# Substitutions in a minibinder against a Croceicoccus peptidoglycan DD-metalloendopeptidase family protein

Target sequence: MRGVVILLVSLSMPLASAAGSGASAAEPPGHGPAPRDRDTAANRRLPVEGTILSAYHARDAAGLRNPGVTIAARASAPVIAPRAGEIAFAGPFRGHGMVVIIRHPARLTSVIAGLGELAVVPGQPVGRGALLGRAGGDPARIFYQIRCDGRPIDPLRVSEGEDR

Starting binder: MKKDFNIIIGILADNKEDKKEVIKEIRKIYKEFGFKYDDELDGSYPLKNATDEELKEFKKKVVKLAIKSIKEGKIKSLLLFIDELD

This is the structural model for those sequences.
Amino acid sequence: MRGVVILLVSLSMPLASAAGSGASAAEPPGHGPAPRDRDTAANRRLPVEGTILSAYHARDAAGLRNPGVTIAARASAPVIAPRAGEIAFAGPFRGHGMVVIIRHPARLTSVIAGLGELAVVPGQPVGRGALLGRAGGDPARIFYQIRCDGRPIDPLRVSEGEDR
Amino acid sequence: MKKDFNIIIGILADNKEDKKEVIKEIRKIYKEFGFKYDDELDGSYPLKNATDEELKEFKKKVVKLAIKSIKEGKIKSLLLFIDELD
Repeated sequence: MRGVVILLVSLSMPLASAAGSGASAAEPPGHGPAPRDRDTAANRRLPVEGTILSAYHARDAAGLRNPGVTIAARASAPVIAPRAGEIAFAGPFRGHGMVVIIRHPARLTSVIAGLGELAVVPGQPVGRGALLGRAGGDPARIFYQIRCDGRPIDPLRVSEGEDR
Repeated sequence: MKKDFNIIIGILADNKEDKKEVIKEIRKIYKEFGFKYDDELDGSYPLKNATDEELKEFKKKVVKLAIKSIKEGKIKSLLLFIDELD
């Protein structure tokens, strides 16, 4: 068995659901046919439809850079696999809802946090676009990180195998 | 025998300066084992070439730091995920 070690250490409250200001983040304007995922340059690489609250390498108040991207999504938005792979972890991370970690080919790994429901279990193979679960919270915030050779990379500027 | 590992550490904290302090302590643990890390990224640590025994001891130190940091109110929780890369 691989040396998968997963430890969640927590003493305190779940992450507070902030007031729904994030829910007003950027629905596409107008009604018309809403070509949602096709209208943004980055949407096909992301596990959830929504607005980027914190981009890759964006600094927080303490000056730390985001190793992934944080996305404001609708409550219960479907969360999908950005690439085919195998579920390495699927379970709770107290205060952040549920976390999914996916092993992909070519030494890529996805980490997705902030789910409120899981539709997958560890060991499960998934194809690109497979339902992983649904976003938790109201407003919902999904964290997504993709790693190459164990190093975080910009999810919006994916590897040669995806964008060339 | 040394293997390549994917080390993922997720930290939940309300106070960003406290989170940064805990990240600095994790980096000290990385240095103790000769593991490289990216000093610009929040809580993310690169692939580590290590033995199974080195990772076992590394895990013990990270868990101890996590428990201490939670008791001190600096962080709410920590996820440590370690997986062997092919």

All structures and outcomes described here were computed, and none was measured experimentally.

## 1. Y45W+P46M

In the starting binder, the initial reference, loop residue Tyr45 made a backbone hydrogen bond to target Arg147, and Pro46 rested against target Arg151. Predicted binding was essentially unchanged, so the reference stayed. Trp45 only grazed the target while Met46 reached target Asp149 and Gly150, suggesting an even exchange of contacts.

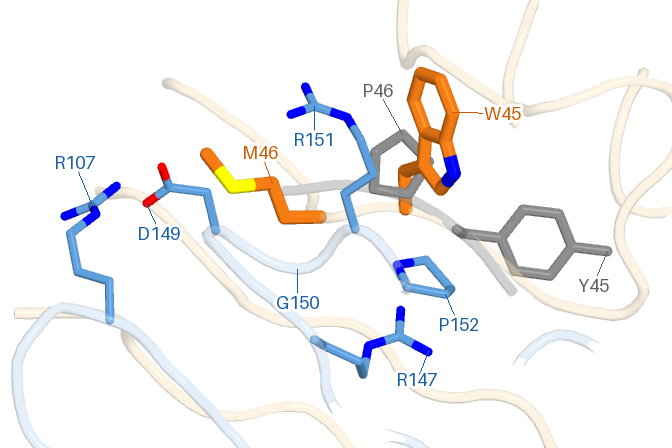
Y45W and P46M near target Arg147 and Asp149 to Pro152, with old side chains gray, new ones orange and target residues blue. Only one of the repeated predictions is pictured each time, with dashes for its possible hydrogen bonds; a bond that most other predictions lack is treated as absent in the text.

## 2. K59E+L80E

Binder Lys59, in helix 2, grazed target Val5, and Leu80, in strand 3, paired backbones with target Leu7. A large loss was predicted, with no reliable pose. Glutamate retains the backbone groups needed for pairing, so its charge may have disturbed nonpolar packing around the strand.

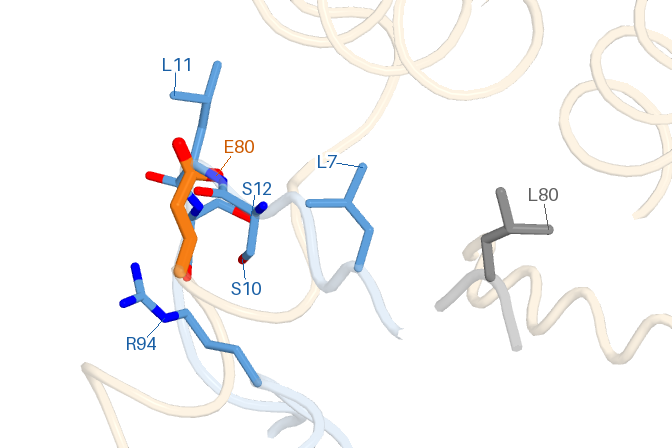
L80E overlaid on the reference pose near target Leu7 and Leu11.

## 3. I8E+L78M

Ile8, in the binder's strand 1, lay against target Val111 and Arg147, while Leu78, in strand 3, paired with the target's Val9 backbone. The predicted effect was strongly negative, and placement became uncertain. Burying a carboxylate against valine was the likelier cause, although L78M was not tested alone.

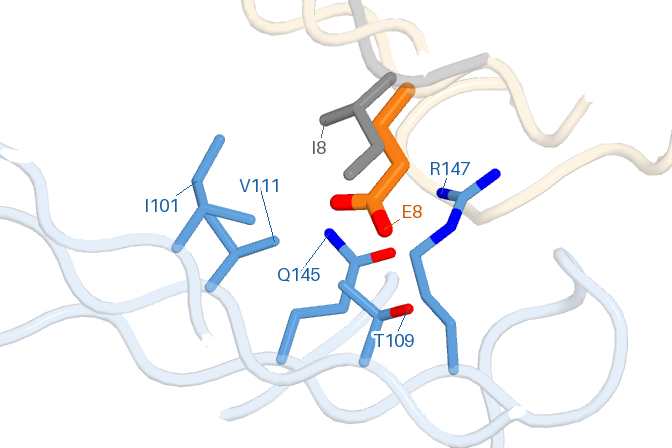
I8E overlaid on the reference pose near target Val111 and Arg147.

## 4. E17L+L41A+L80D

Binder Glu17 (helix 1) touched target Ala62, Leu41 (loop) touched target His57 and Pro152, and Leu80 paired with target Leu7. The candidate was predicted to weaken binding greatly and had no dependable pose. An acid at position 80 was again suspect, though alanine also offered less surface at 41.

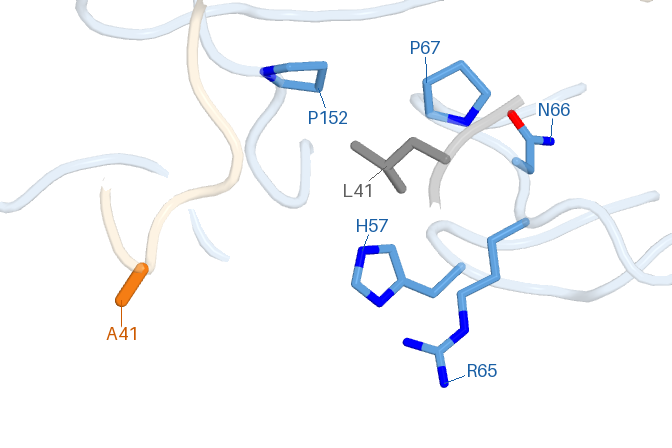
L41A overlaid on the reference pose near target His57 and Pro152.

## 5. I7V+D52K

Binder Ile7, in strand 1, made a backbone hydrogen bond to target Arg147; Asp52, in helix 2, had no stable target contact. A predicted gain made this candidate the reference. Val7 kept the bond and Lys52 stayed clear of the target. Binder Lys48 gained a salt bridge to target Asp149, but other contacts disappeared, leaving the gain unexplained.

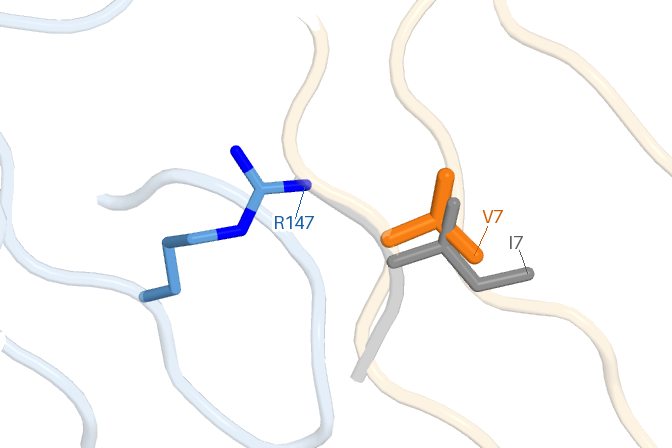
I7V beside target Arg147.

## 6. S44R+A66V

The binder's loop residue Ser44 brushed target Arg147, and Ala66, in helix 2, touched target Val9. The predicted effect was neutral, and neither substitution was kept. Arg44 reached target Pro67 while Val66 lost steady contact, changes that may have cancelled.

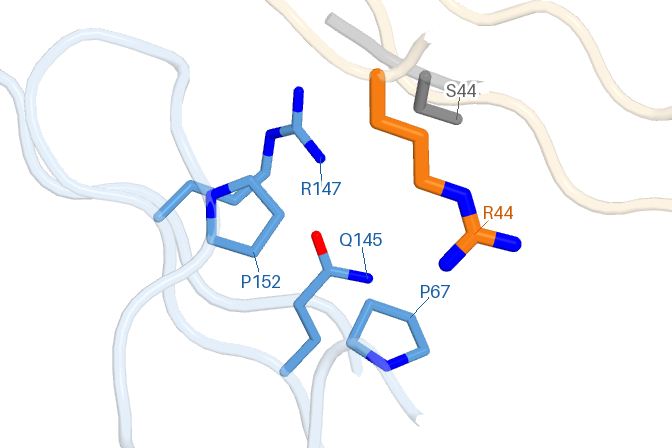
S44R near target Pro67 and Arg147.

## 7. L12V+K20R

Binder Leu12, in strand 1, contacted target Gly95 and His96. Lys20, in helix 1, lay against target Ala62 and hydrogen-bonded to its backbone. Predicted binding held level, as did the reference. Val12 additionally met target Phe93 and Arg94, and Arg20 kept the hydrogen bond, consistent with conservative replacements.

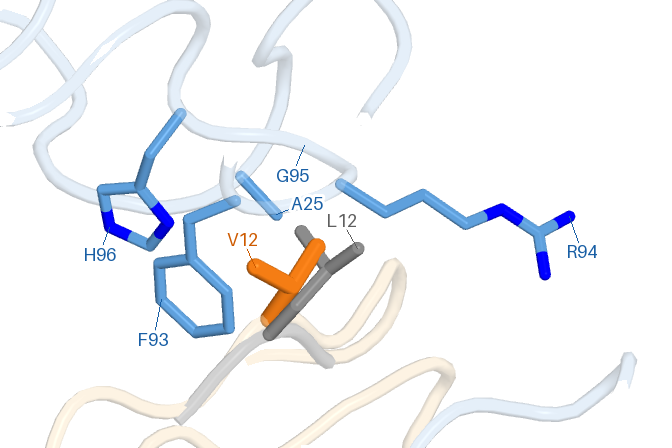
L12V beside target Phe93 to His96.

## 8. E40K+K48E

Binder loop residue Glu40 formed salt bridges with target Arg59 and Arg65 and paired with the latter's backbone. Lys48, in strand 2, bridged to target Asp149 but lay near the like-charged target Arg107. No net change was predicted, and the candidate was dropped. Lys40 merely rested against Arg65, whereas Glu48 bridged to target Arg151, perhaps in compensation.

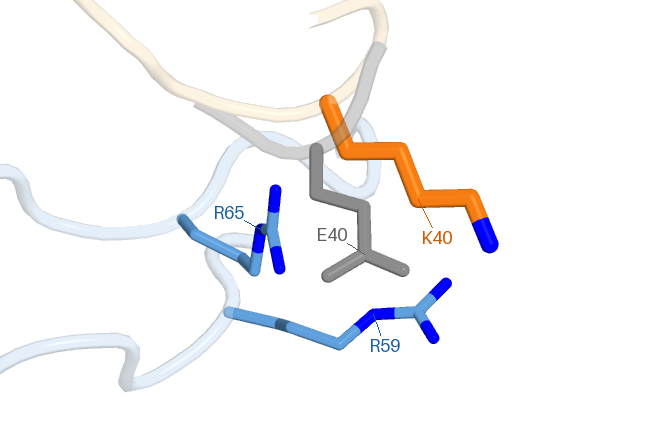
E40K near target Arg59 and Arg65.

## 9. L41E+L78E+F81K

Binder Leu41 touched target Pro152, and Leu78 paired with target Val9. Phe81, in strand 3, nestled among target Val4, Ile6, Ala88, Phe89 and Ile101. The predicted loss was large, and no credible pose emerged. Lysine seemed especially ill suited to that hydrophobic pocket, although each substitution replaced a nonpolar group with a charge.

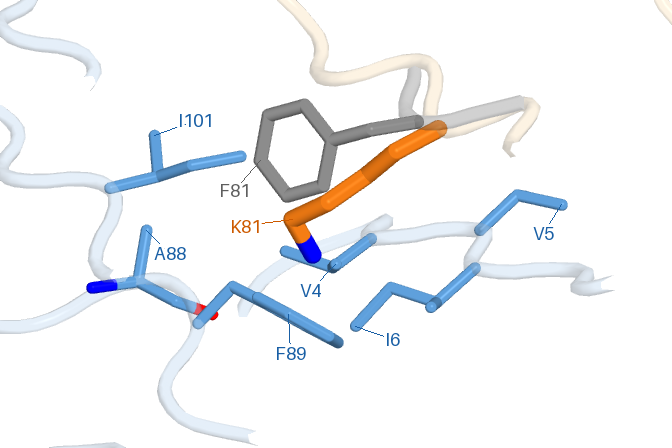
F81K overlaid on the reference pose among target Ile6, Phe89 and Ile101.

## 10. I67K+S77E

Binder Ile67, in helix 2, skimmed target Val9, and Ser77, in strand 3, touched target Ser10. With predicted binding about the same, the reference stood. Lys67 made no lasting contact; Glu77 met target Phe93 and hydrogen-bonded to the target's Arg94 backbone. Both positions apparently tolerated charge.

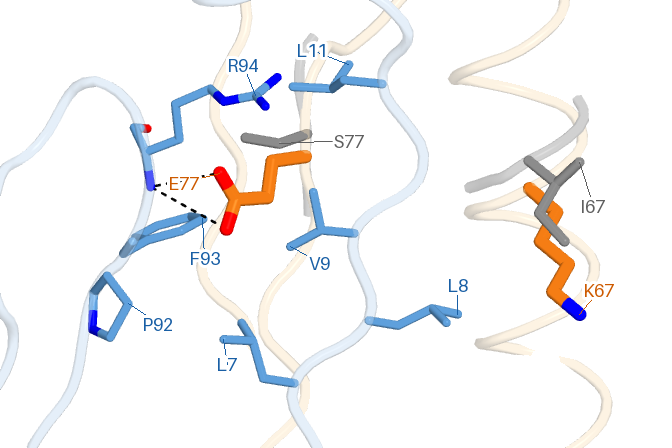
I67K and S77E near target Val9, Phe93 and Arg94.

## 11. K16Y+Y45W+A66F

Binder Lys16, in helix 1, scarcely reached target Ala62. Tyr45 lay along and hydrogen-bonded to target Arg151, and Ala66 touched target Val9. The combination was predicted to strengthen binding and became the reference. Tyr16 covered target Asp60, Ala61 and Ala62, Trp45 spanned target Arg151 and Pro152, and Phe66 had no steady contact. Broader aromatic packing plausibly helped, though no substitution was isolated.

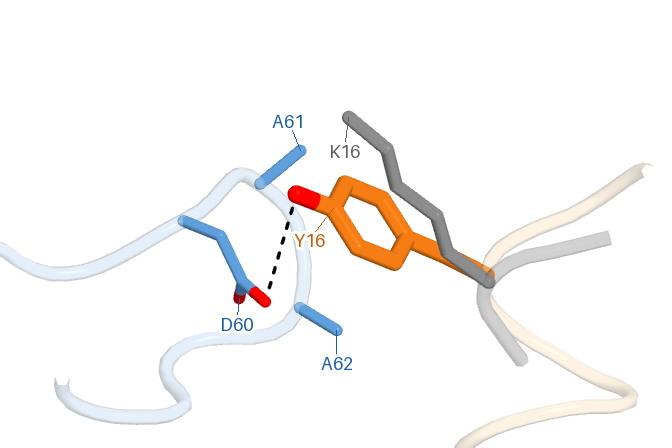
K16Y beside target Asp60, Ala61 and Ala62.

## 12. K20E+D83H

Binder Lys20 hydrogen-bonded to the target's Ala62 backbone, and Asp83, in strand 3, formed a salt bridge with target Arg103. The predicted effect was negative, so the pair was discarded. Glu20 hardly reached Ala62; His83 touched Arg103 and hydrogen-bonded to target Thr109. Losing either lysine's donor group or the salt bridge could have been responsible.

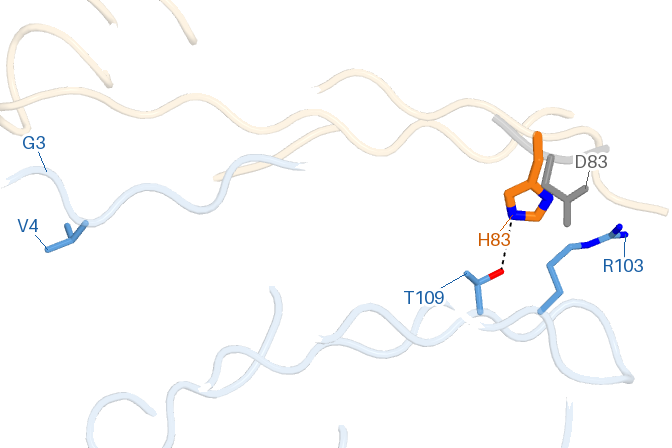
D83H near target Arg103 and Thr109.

## 13. F5Y+L12D

In the binder's strand 1, Phe5 lacked steady target contact and Leu12 touched target Gly95. Neither gain nor loss was predicted, and the reference remained. Tyr5 stayed unengaged, while Asp12 bridged to target Arg94, which probably helped accommodate its charge.

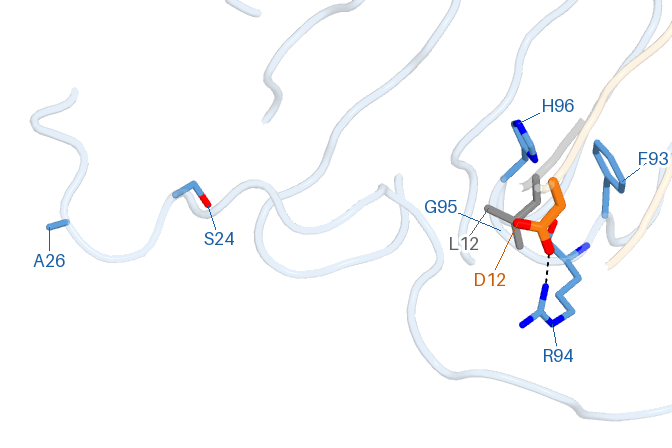
L12D near target Phe93, Arg94 and Gly95.

## 14. L12D+D42E+F81H

Binder Leu12 touched target Gly95, and Phe81 filled the hydrophobic pocket. Loop residue Asp42 touched target Leu64 and paired with the target's Arg65 backbone, close to the like-charged target Asp60. A large predicted loss followed, with a shifted pose. Asp12 only brushed target His96, Glu42 kept the pairing, and His81 touched just target Val5 and Ile101. Since L12D had been tolerated and D42E preserved charge, the more polar ring at 81 was the leading suspect.

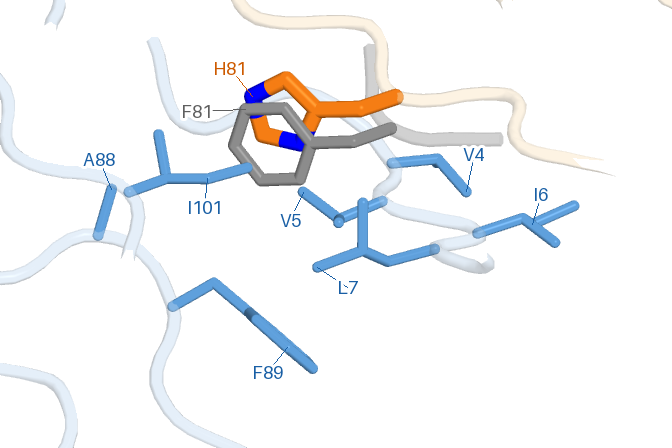
F81H among target Val5, Phe89 and Ile101.

## 15. N6D+Y16A+K48E

Binder Asn6, in strand 1, hydrogen-bonded to target Thr109 and Arg147. Tyr16 covered target Asp60 to Ala62, and Lys48 lay between target Arg107 and Asp149. The predicted effect was negligible, and nothing was carried forward. Asp6 and Glu48 bridged to target Arg147 and Arg151 respectively, while Ala16 still touched Ala61 and Ala62. Either the tyrosine was dispensable or the bridges offset its removal.

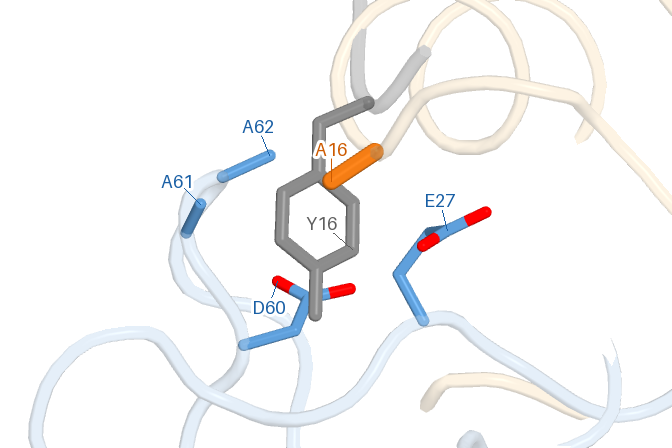
Y16A beside target Asp60, Ala61 and Ala62.

## 16. S44G+K48E

Binder Ser44 hydrogen-bonded to target Arg147, partly through backbone atoms, and Lys48 bridged to target Asp149 near target Arg107. This pair gave a predicted gain and became the reference. Gly44 kept the backbone bond, and Glu48 bridged to target Arg151, removing the like-charge pairing with Arg107. Because K48E had appeared in neutral candidates, glycine's flexibility may have contributed, or its earlier partners may have masked a benefit.

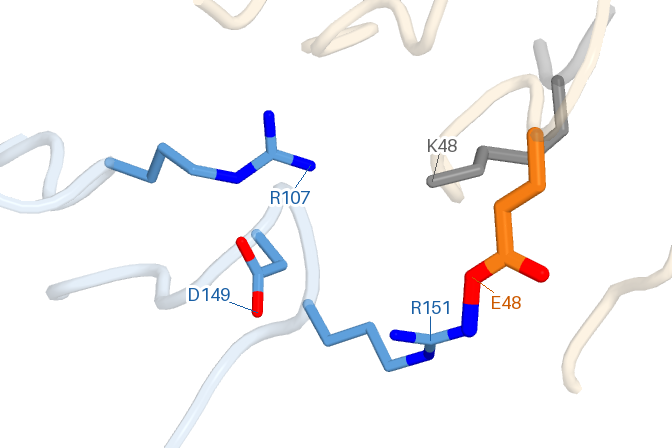
K48E near target Arg107, Asp149 and Arg151.

## 17. E40A+L80Q

Binder Glu40 bridged to target Arg59 and Arg65, and Leu80 now paired with the target's Ile6 backbone. Binding was predicted to weaken sharply, with no trustworthy pose. Candidate 8 had tolerated losing Glu40, which pointed toward position 80, where polarity even without charge seemed unfavorable.

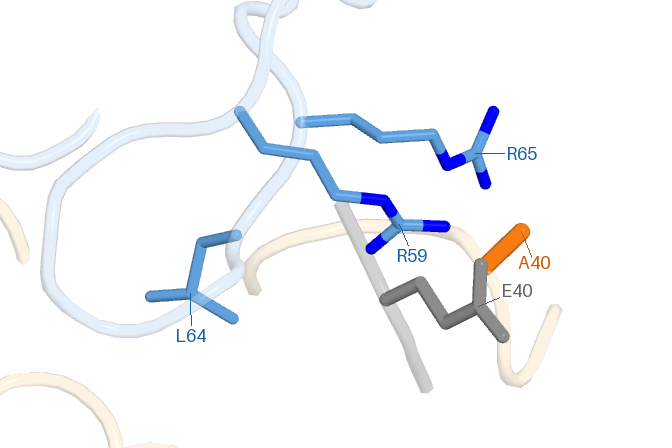
E40A overlaid on the reference pose near target Arg59 and Arg65.

## 18. D38A+D83P

Binder Asp38, in a loop, bridged to target Arg65, and Asp83 to target Arg103. The predicted effect was strongly negative, and the pose moved. Ala38 and Pro83 only grazed those arginines, and binder Glu40 also lost its bridge to Arg65. Besides the lost charge pairs, proline may have distorted strand 3.

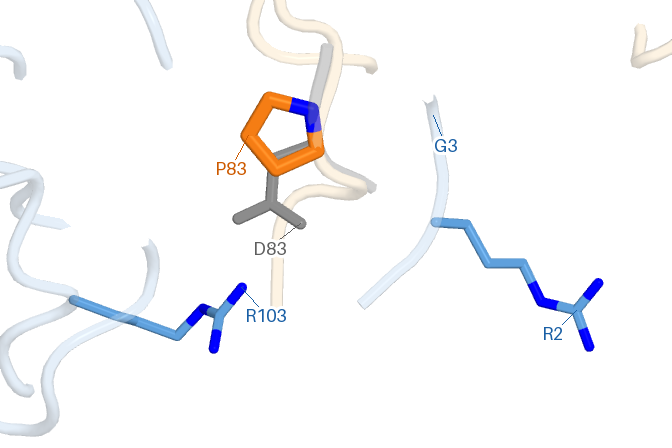
D83P near target Arg2 and Arg103.

## What the predictions favored

Candidate 16 was the best design, carrying I7V+K16Y+S44G+Y45W+K48E+D52K+A66F. It was predicted to bind far more strongly than the starting binder, with a confidently modelled interface.

Final binder: MKKDFNVIIGILADNYEDKKEVIKEIRKIYKEFGFKYDDELDGGWPLENATKEELKEFKKKVVKLFIKSIKEGKIKSLLLFIDELD

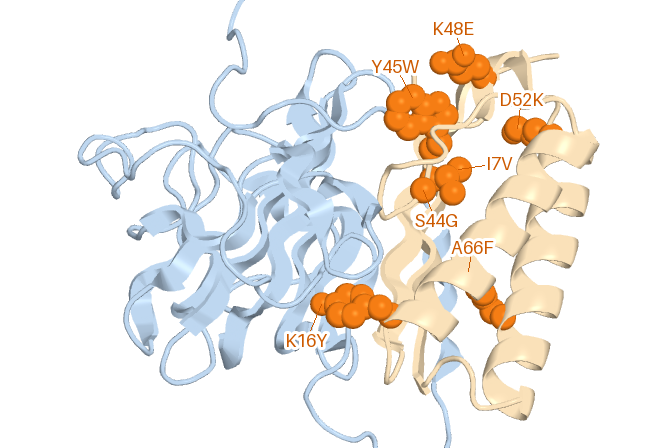
The final complex, with the target pale blue, the binder pale orange and substituted side chains as orange spheres.

The predictions favored a hydrophobic strand interface: binder Phe81 against target Val5, Ala88, Phe89 and Ile101, Ile8 against target Val111, and Leu80 pairing with the target's strand. Around it, they favored acids at binder positions 38, 48 and 83, facing target Arg65, Arg151 and Arg103, and backbone hydrogen bonds from positions 7 and 44 to target Arg147. Aromatic residues at 16 and 45 and glycine at 44 accompanied predicted gains, while binder positions 12, 40, 67 and 77 were permissive.

Although substitutions were always tested in combination, the predictions argued for avoiding polar or charged side chains at binder positions 8, 80 and 81, replacement of Leu78, an acid at 20 and proline at 83.